The target is a thioesterase from Malikia spinosa.

Target sequence: MPRLQFQPAARYAFATEMPIEPGQINEGGHLDNVQLLALVSVARTRFFTWLGYSVLDVAGHAFFVADQAVQYRSEGQPGEVLRIEMTPADLNPKGFDLMFRVSAAQSGREVALGKIGLVCVDMVSRKPSPMPEAFSQRLCAD

Starting binder sequence: MEYPPPPSDGDPGLLIIYQSDGFGNYSVSVFIYDDSDEYDVRVVYNGEVVEKKERLPLEDFTDDVDEDDYDDLRDKAEDIAEEVLENR

Computed backbone of the complex, before any changes:
Amino acid sequence: MPRLQFQPAARYAFATEMPIEPGQINEGGHLDNVQLLALVSVARTRFFTWLGYSVLDVAGHAFFVADQAVQYRSEGQPGEVLRIEMTPADLNPKGFDLMFRVSAAQSGREVALGKIGLVCVDMVSRKPSPMPEAFSQRLCAD
Amino acid sequence: MEYPPPPSDGDPGLLIIYQSDGFGNYSVSVFIYDDSDEYDVRVVYNGEVVEKKERLPLEDFTDDVDEDDYDDLRDKAEDIAEEVLENR
């Protein structure tokens, strides 16, 4: 029986592109797996900006990573531009999953799939809290 | 980043990361190799690595990897971290 295989979302609301930089290449000549996570983190920041917010300030709230899964399927290569697509899913009162797909922009070759579990935190109380209603509506608008 | 990184050599596989609520009290990562029945685990507590094991038999993590969904695997990773921390 096959191991868990992530399926891509039917659509992704957001996309951004980032070139692989020489400093992100490991000694084996490929994009470092740690650096892939860092690029996904940058894409997450851009996703929040695209929504009209920032990760650390959504009406006095911030979103923290509670869990993450990444299925590494092929290696990013020097000179490639990565396309990172993201879409929210599985919304609940205190957070949501941010689904993502990483591909080589020119070829469409799949590099990684995964998701980021995000928890909303009230920065005054420093505790998990319900997401601001306007933000929840914004997540659903597309 | 508050959680332990995956293997840097670009091995194909599934990385699962769990971080305790809010502000990073502890985190755990599990990496399940595609090409072998093995897994790596790392646990970080208050910024320090308190567990790091590599190439463990996958059956010690889950004997049901083909039936487990993401939530099942994440819960098992969380259980490892909690057990490691309870035994400190």

All structures and outcomes here are model predictions, and none has been checked by experiment.

What does the binder loop swap Pro7→Asn do to the starting design?

Prediction: The variant ranks about level, so the starting design remains the incumbent, the best so far. Proline only grazes the target's Asn33 and asparagine finds no steady partner, suggesting that little depends on this side chain.

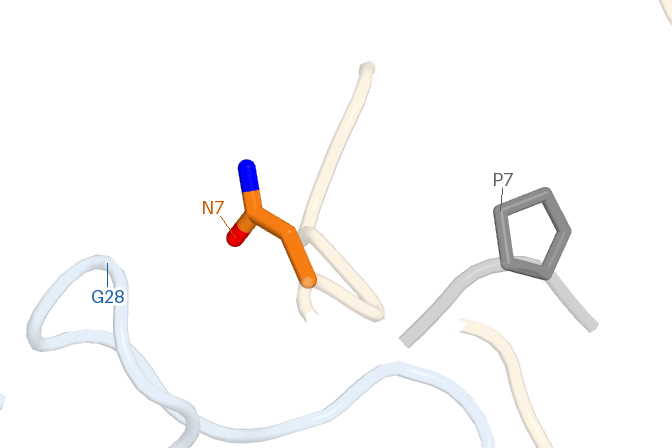
Pro7→Asn near target Gly28, with the old binder overlaid on the new pose: old side chain gray, new one orange, target residues blue. In every panel, a dashed line is a polar contact in that particular model; the discussion ignores those that don't recur across predictions.

How does Pro12→Ala/Leu14→Ala, in the binder's first strand and the loop before it, compare?

Prediction: The effect is strongly negative, and the incumbent stays. Position 12 brushes target Tyr72 either way, but Ala14 cannot match leucine's fit against target Phe6 and Gln71. Binder Leu15 also loses contact with target Leu37 and Tyr72. Lost hydrophobic bulk at 14 is the likely cause, though neither swap is tested alone.

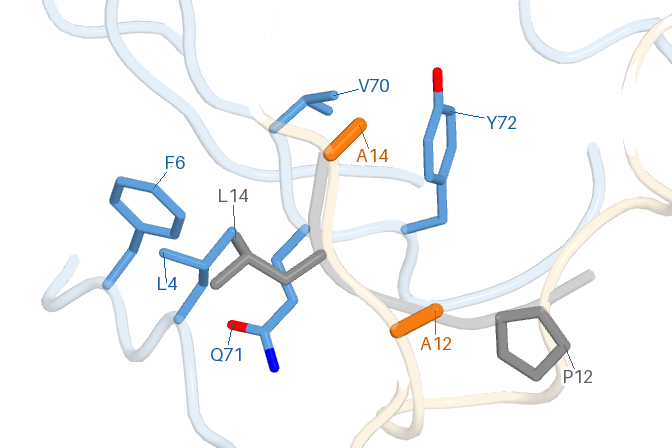
Pro12→Ala/Leu14→Ala with target Leu4, Phe6, Val70, Gln71 and Tyr72.

What happens with Pro7→Ser/Arg74→Lys, in a loop and the second helix?

Prediction: The ranking hardly moves, and neither swap is kept. Serine skims target Asn33 as proline does. Lysine retains the positive charge, preserving arginine's salt bridge to target Asp67.

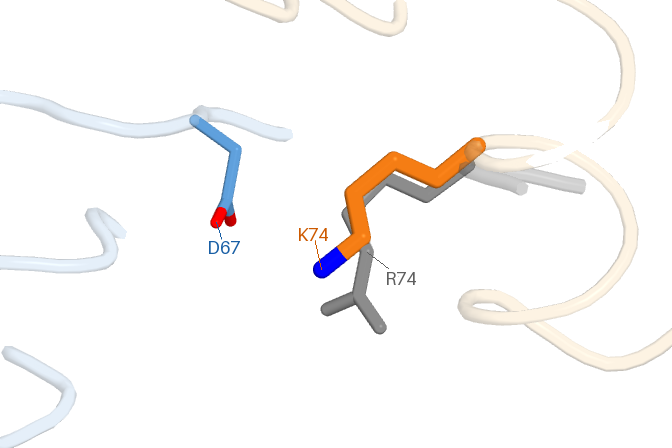
Arg74→Lys beside target Asp67.

How does the loop swap Asp66→Val fare?

Prediction: It is computed to be neutral and is dropped. Valine still rests against target Met1 and Pro2 but cannot make aspartate's hydrogen bond to the backbone of target Arg3. That bond appears dispensable.

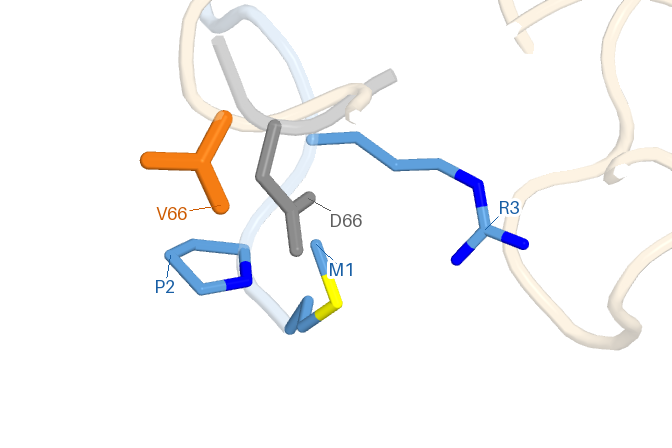
Asp66→Val with target Met1, Pro2 and Arg3.

What about Gly13→Tyr/Phe31→Ile, in the first and second strands?

Prediction: This variant is expected to be a weaker binder and is discarded. Tyr13 keeps the backbone hydrogen bond with target Tyr72 and leans on that residue, while Ile31 loses phenylalanine's contact with it. The pose shifts: binder Pro6 leaves target Val34 and Leu37, and binder Asp34 gains a salt bridge to target Arg3. Moving the aromatic ring may disturb the fit, but the swaps cannot be judged separately.

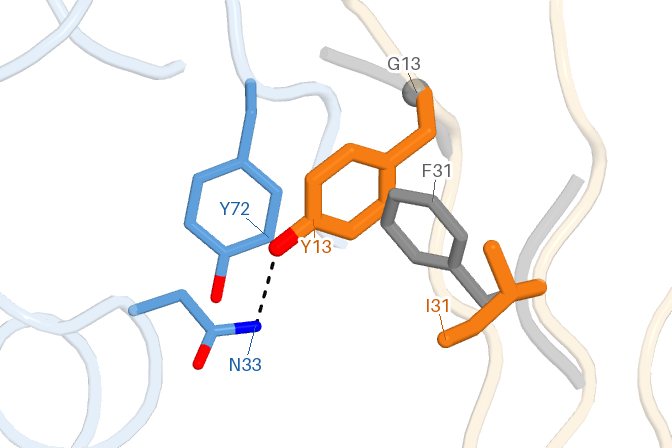
Gly13→Tyr/Phe31→Ile with target Asn33 and Tyr72.

Where does Pro5→Ala/Ser8→Ala, in the opening loop, rank?

Prediction: It ranks alongside the incumbent, which stays. Ala5 has a looser hold on target Val34 than proline, and position 8 remains at the fringe of target Asn33. Both side chains seem peripheral.

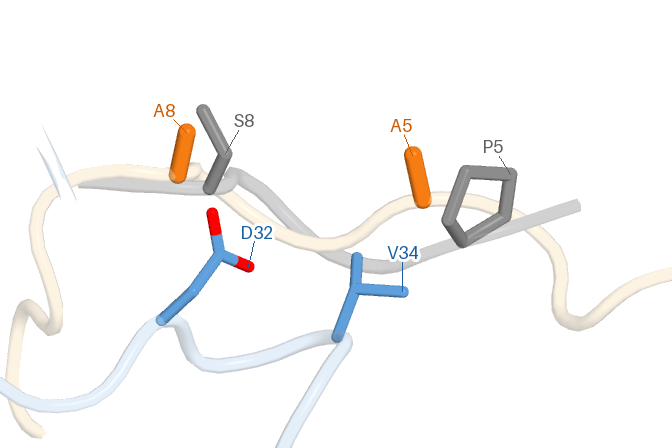
Pro5→Ala/Ser8→Ala near target Asp32 and Val34.

What is the effect of Leu58→Val in the first helix?

Prediction: There is essentially none, and leucine stays. Both hydrophobic residues only just reach target Arg3, so shortening the side chain probably sacrifices little.

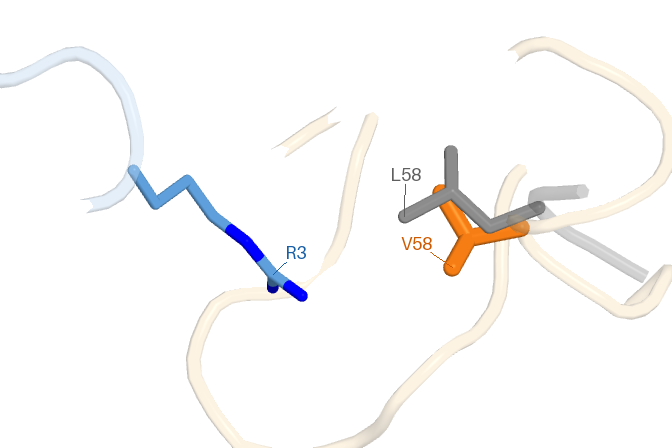
Leu58→Val near target Arg3.

What follows from the charge reversal Asp66→Lys?

Prediction: The result is a near tie, leaving the incumbent in place. Lysine lies against target Arg3, giving up aspartate's hydrogen bond there and its contacts with target Met1 and Pro2. With acidic, hydrophobic and basic residues all tolerated, this position looks permissive.

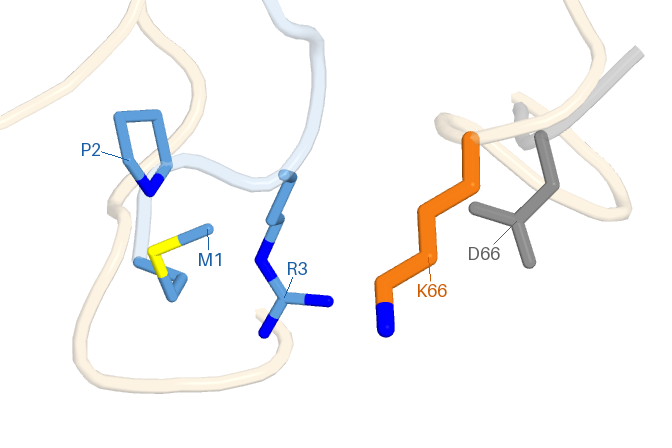
Asp66→Lys with target Met1, Pro2 and Arg3.

How does Leu15→Gly/Ile17→Thr, within the first strand, turn out?

Prediction: The pair is computed to be unfavorable and is not kept. Backbone hydrogen bonds from these positions to target Val70 and Gln68 survive, but glycine has no side chain to replace leucine against target Leu37 and Tyr72. That gap, or glycine's flexibility, could explain the decline, and the more polar threonine may contribute.

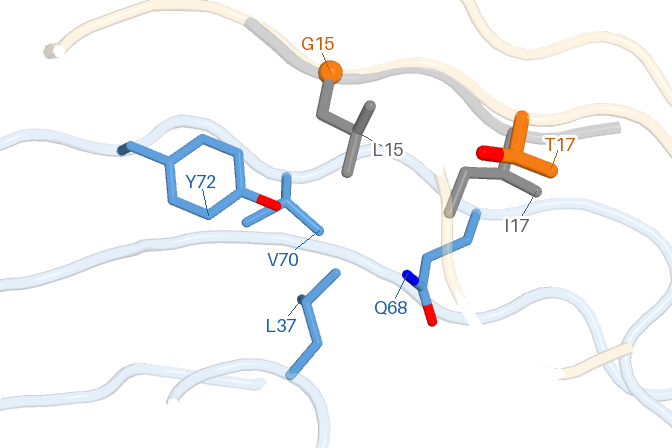
Leu15→Gly/Ile17→Thr with target Leu37, Gln68, Val70 and Tyr72.

What does Pro12→Met/Leu14→Trp do?

Prediction: The predicted effect is negligible, so the incumbent stands. Methionine stretches along target Tyr72, Arg73 and Ser74, where proline makes only glancing contact. Tryptophan keeps leucine's partners, target Phe6 and Gln71, and adds Leu4. This patch seems to accept a larger hydrophobic group without rewarding it.

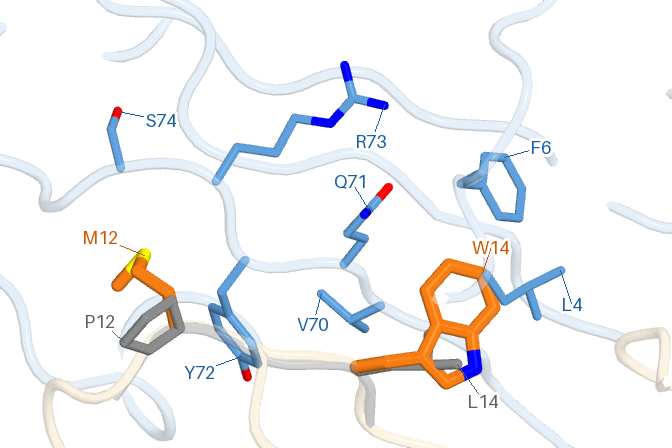
Pro12→Met/Leu14→Trp with target Leu4, Phe6 and Val70 through Ser74.

How does the loop swap Ser36→Gln compare?

Prediction: It ranks much the same and is set aside. Serine's backbone hydrogen bonds to target Arg3, whereas glutamine merely brushes that residue. The neighboring salt bridge from binder Asp37 may be enough to hold the arginine.

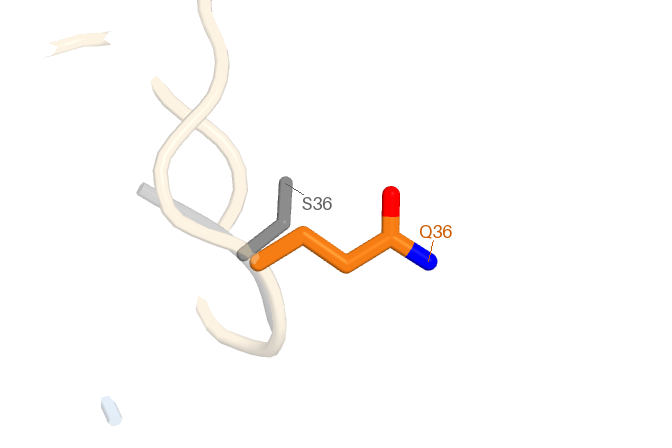
Ser36→Gln, with no target residue close enough to show.

What comes of Pro6→Asn/Gly22→Ala, in separate loops?

Prediction: The pair is computed to be neutral, and the incumbent continues. Asparagine abandons proline's nonpolar contact with target Asn33, Val34 and Leu37, while alanine's methyl group settles against target Phe64. The changes may offset each other, or both may matter little.

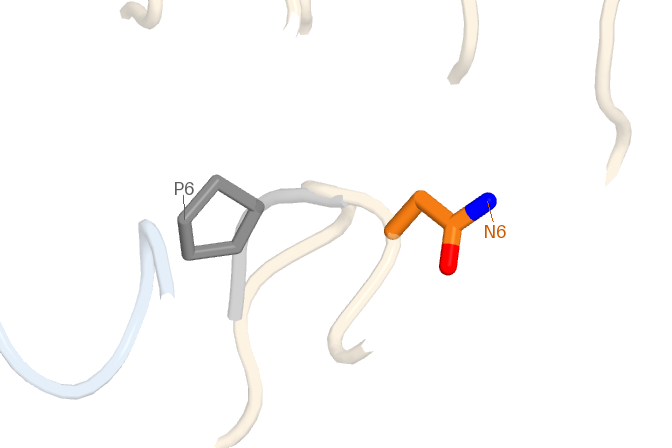
Pro6→Asn with the old binder overlaid on the new pose and no target residue close enough to show.

What about the loop swap Asp37→Glu?

Prediction: No meaningful change results, and aspartate stays. Either carboxylate forms a salt bridge with target Arg3, whose long, flexible side chain can presumably accommodate the difference in reach.

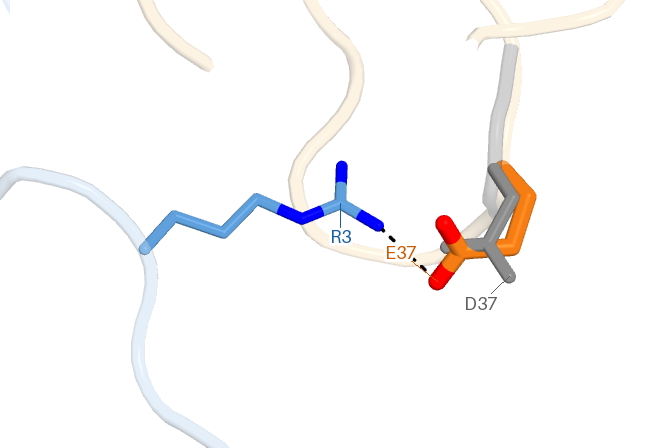
Asp37→Glu beside target Arg3.

How does Gln19→Asn, in the first strand, fare?

Prediction: The variant ranks higher and becomes the incumbent. Like glutamine, asparagine hydrogen bonds to the backbone of target Val65 and pairs backbone to backbone with target Ala66. The shorter amide may hold this geometry with less freedom to lose. Binder Tyr70 gains contact with target Phe6 and binder Tyr3 loses its bond to target Gln68, but both also happen with the neutral Leu58→Val, so the contacts do not explain the gain.

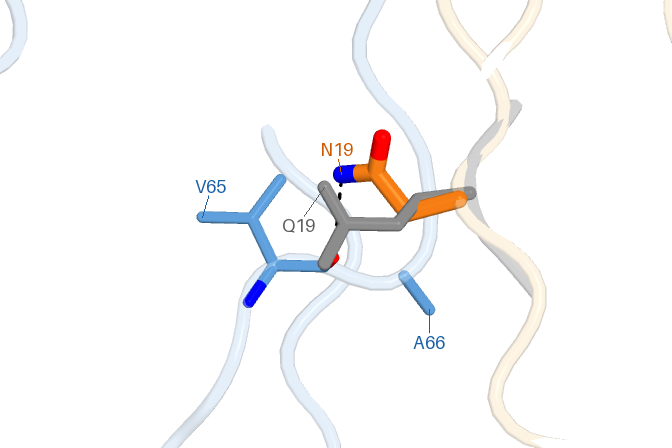
Gln19→Asn with target Val65 and Ala66.

What does Leu14→Lys/Ile17→His do to this incumbent?

Prediction: A much weaker binder is expected, and both swaps are rejected. In the incumbent, Leu14 lies against target Gln71 and Ile17 pairs with the backbone of target Gln68. The variant cannot be placed reliably on the target, so its contacts are unknown. A charge near target Leu4 and Phe6, a polar ring at 17, or both may upset the strand pairing.

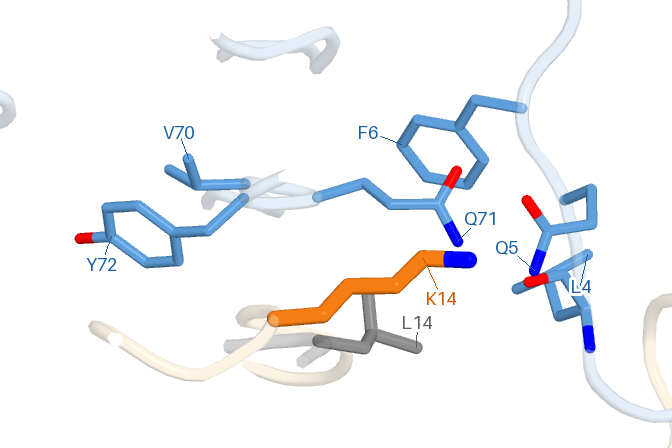
Leu14→Lys, overlaid on the earlier design's pose, with target Leu4 through Phe6 and Val70 through Tyr72.

Where does Leu15→Gln/Arg74→Tyr rank?

Prediction: It is roughly even with the incumbent and is not adopted. Glutamine loses leucine's contact with target Leu37 but stays against target Tyr72 and adds a hydrogen bond to it. Tyrosine trades the salt bridge to target Asp67 for close contact with Asp67 and Gln68. Position 15 apparently can be polar if it still reaches target Tyr72, and the salt bridge seems replaceable in this pairing.

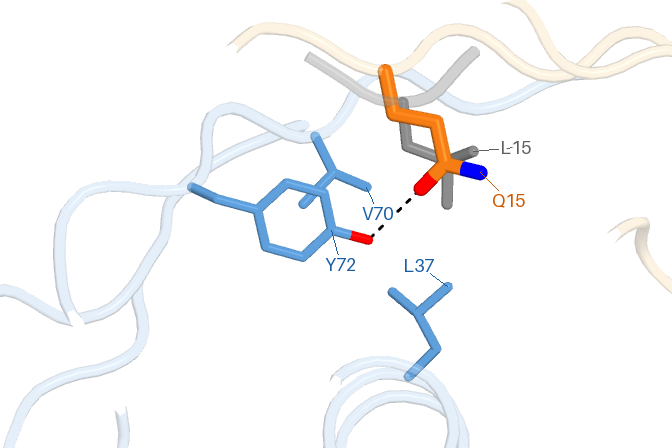
Leu15→Gln with target Leu37, Val70 and Tyr72.

What is the effect of the loop swap Asp21→Leu?

Prediction: The ranking is essentially unchanged, so aspartate remains. It has no steady target partner, whereas leucine nestles against target Ala66 and Val119. The chemistry matches, yet the added hydrophobic contact brings no computed benefit.

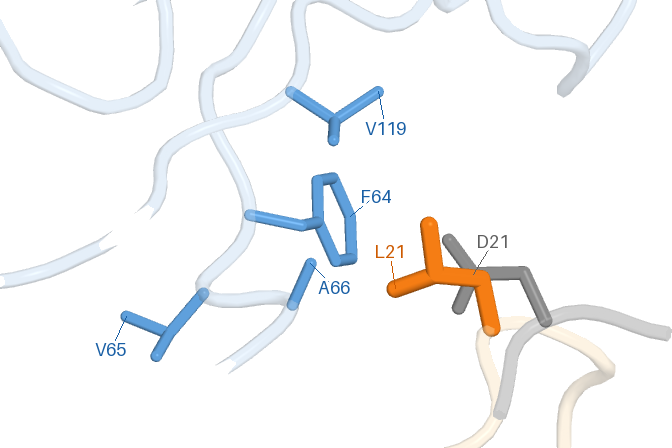
Asp21→Leu with target Phe64, Val65, Ala66 and Val119.

How does Pro12→Lys/Val65→Met, in separate loops, compare?

Prediction: The effect is positive, and this variant takes over as incumbent. Proline only grazes target Tyr72, while lysine lies along target Arg73, presumably through its hydrocarbon stem since both are positively charged. Methionine gives up valine's contact with target Arg3, and binder Tyr70 switches from target Phe6 to Leu4. A better fit at the target's N-terminus may help, but neither swap can be credited alone.

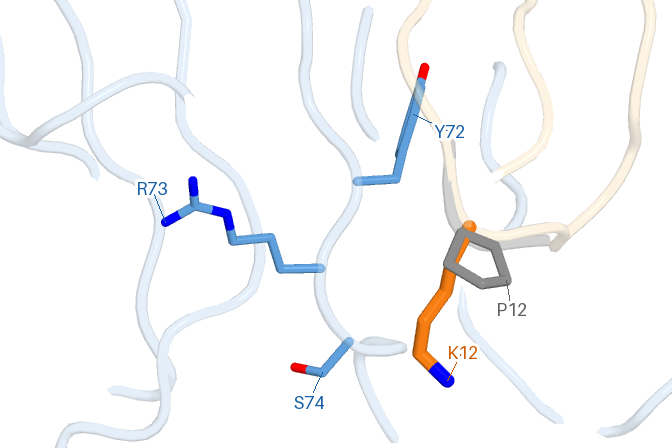
Pro12→Lys with target Tyr72, Arg73 and Ser74.

What happens with Asp9→Ser in the opening loop?

Prediction: The variant ranks about equal and is not kept. Aspartate sits against target Asn26, whereas serine uses its backbone to hydrogen bond with target Asn33. The loop seems to exchange one modest contact for another.

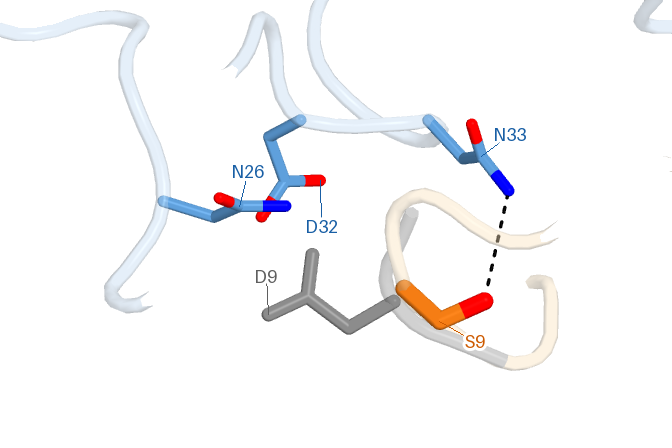
Asp9→Ser with target Asn26, Asp32 and Asn33.

The best design overall carries Pro12→Lys/Gln19→Asn/Val65→Met. It ranks higher than the start, and its interface is predicted with confidence.

Final binder sequence: MEYPPPPSDGDKGLLIIYNSDGFGNYSVSVFIYDDSDEYDVRVVYNGEVVEKKERLPLEDFTDDMDEDDYDDLRDKAEDIAEEVLENR

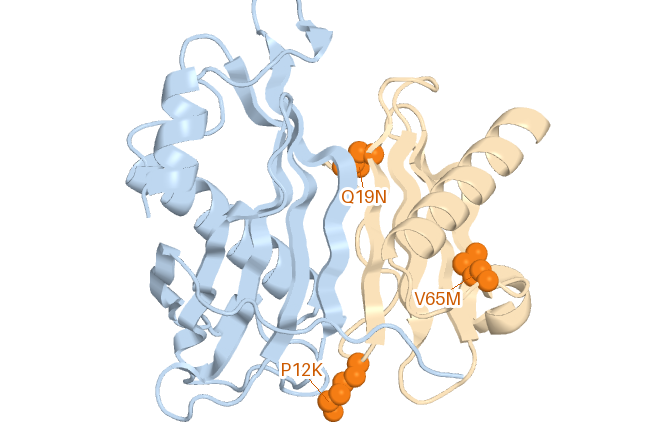
The final complex, with the target pale blue, the binder pale orange and the side chains that differ from the start as orange spheres.

For this target, the predictions favor a binder strand whose backbone pairs at positions 13, 15, 17 and 19 with target Tyr72, Val70, Gln68 and Ala66. They favor a sizable hydrophobic residue at 14, leucine or tryptophan, and a side chain at 15 long enough to reach target Tyr72, leucine or glutamine. Asparagine is preferred to glutamine at 19, the only improvement traced to a single swap. Gly13, Ile17 and Phe31 are best retained, although each is changed only alongside another residue.

Around that strand, the best design places acidic Asp37 and Glu67 against target Arg3, and Tyr70 and Leu73 against target Leu4. Its Arg74 meets target Asp67, where lysine or tyrosine also appears acceptable. Lys12 and Met65 are favored as a pair. The opening loop and position 66 tolerate variety, and extra hydrophobic contact at 21 earns nothing. The predictions argue against stripping the side chains at 14 or 15, making 14 and 17 polar together, and moving the aromatic ring from 31 to 13.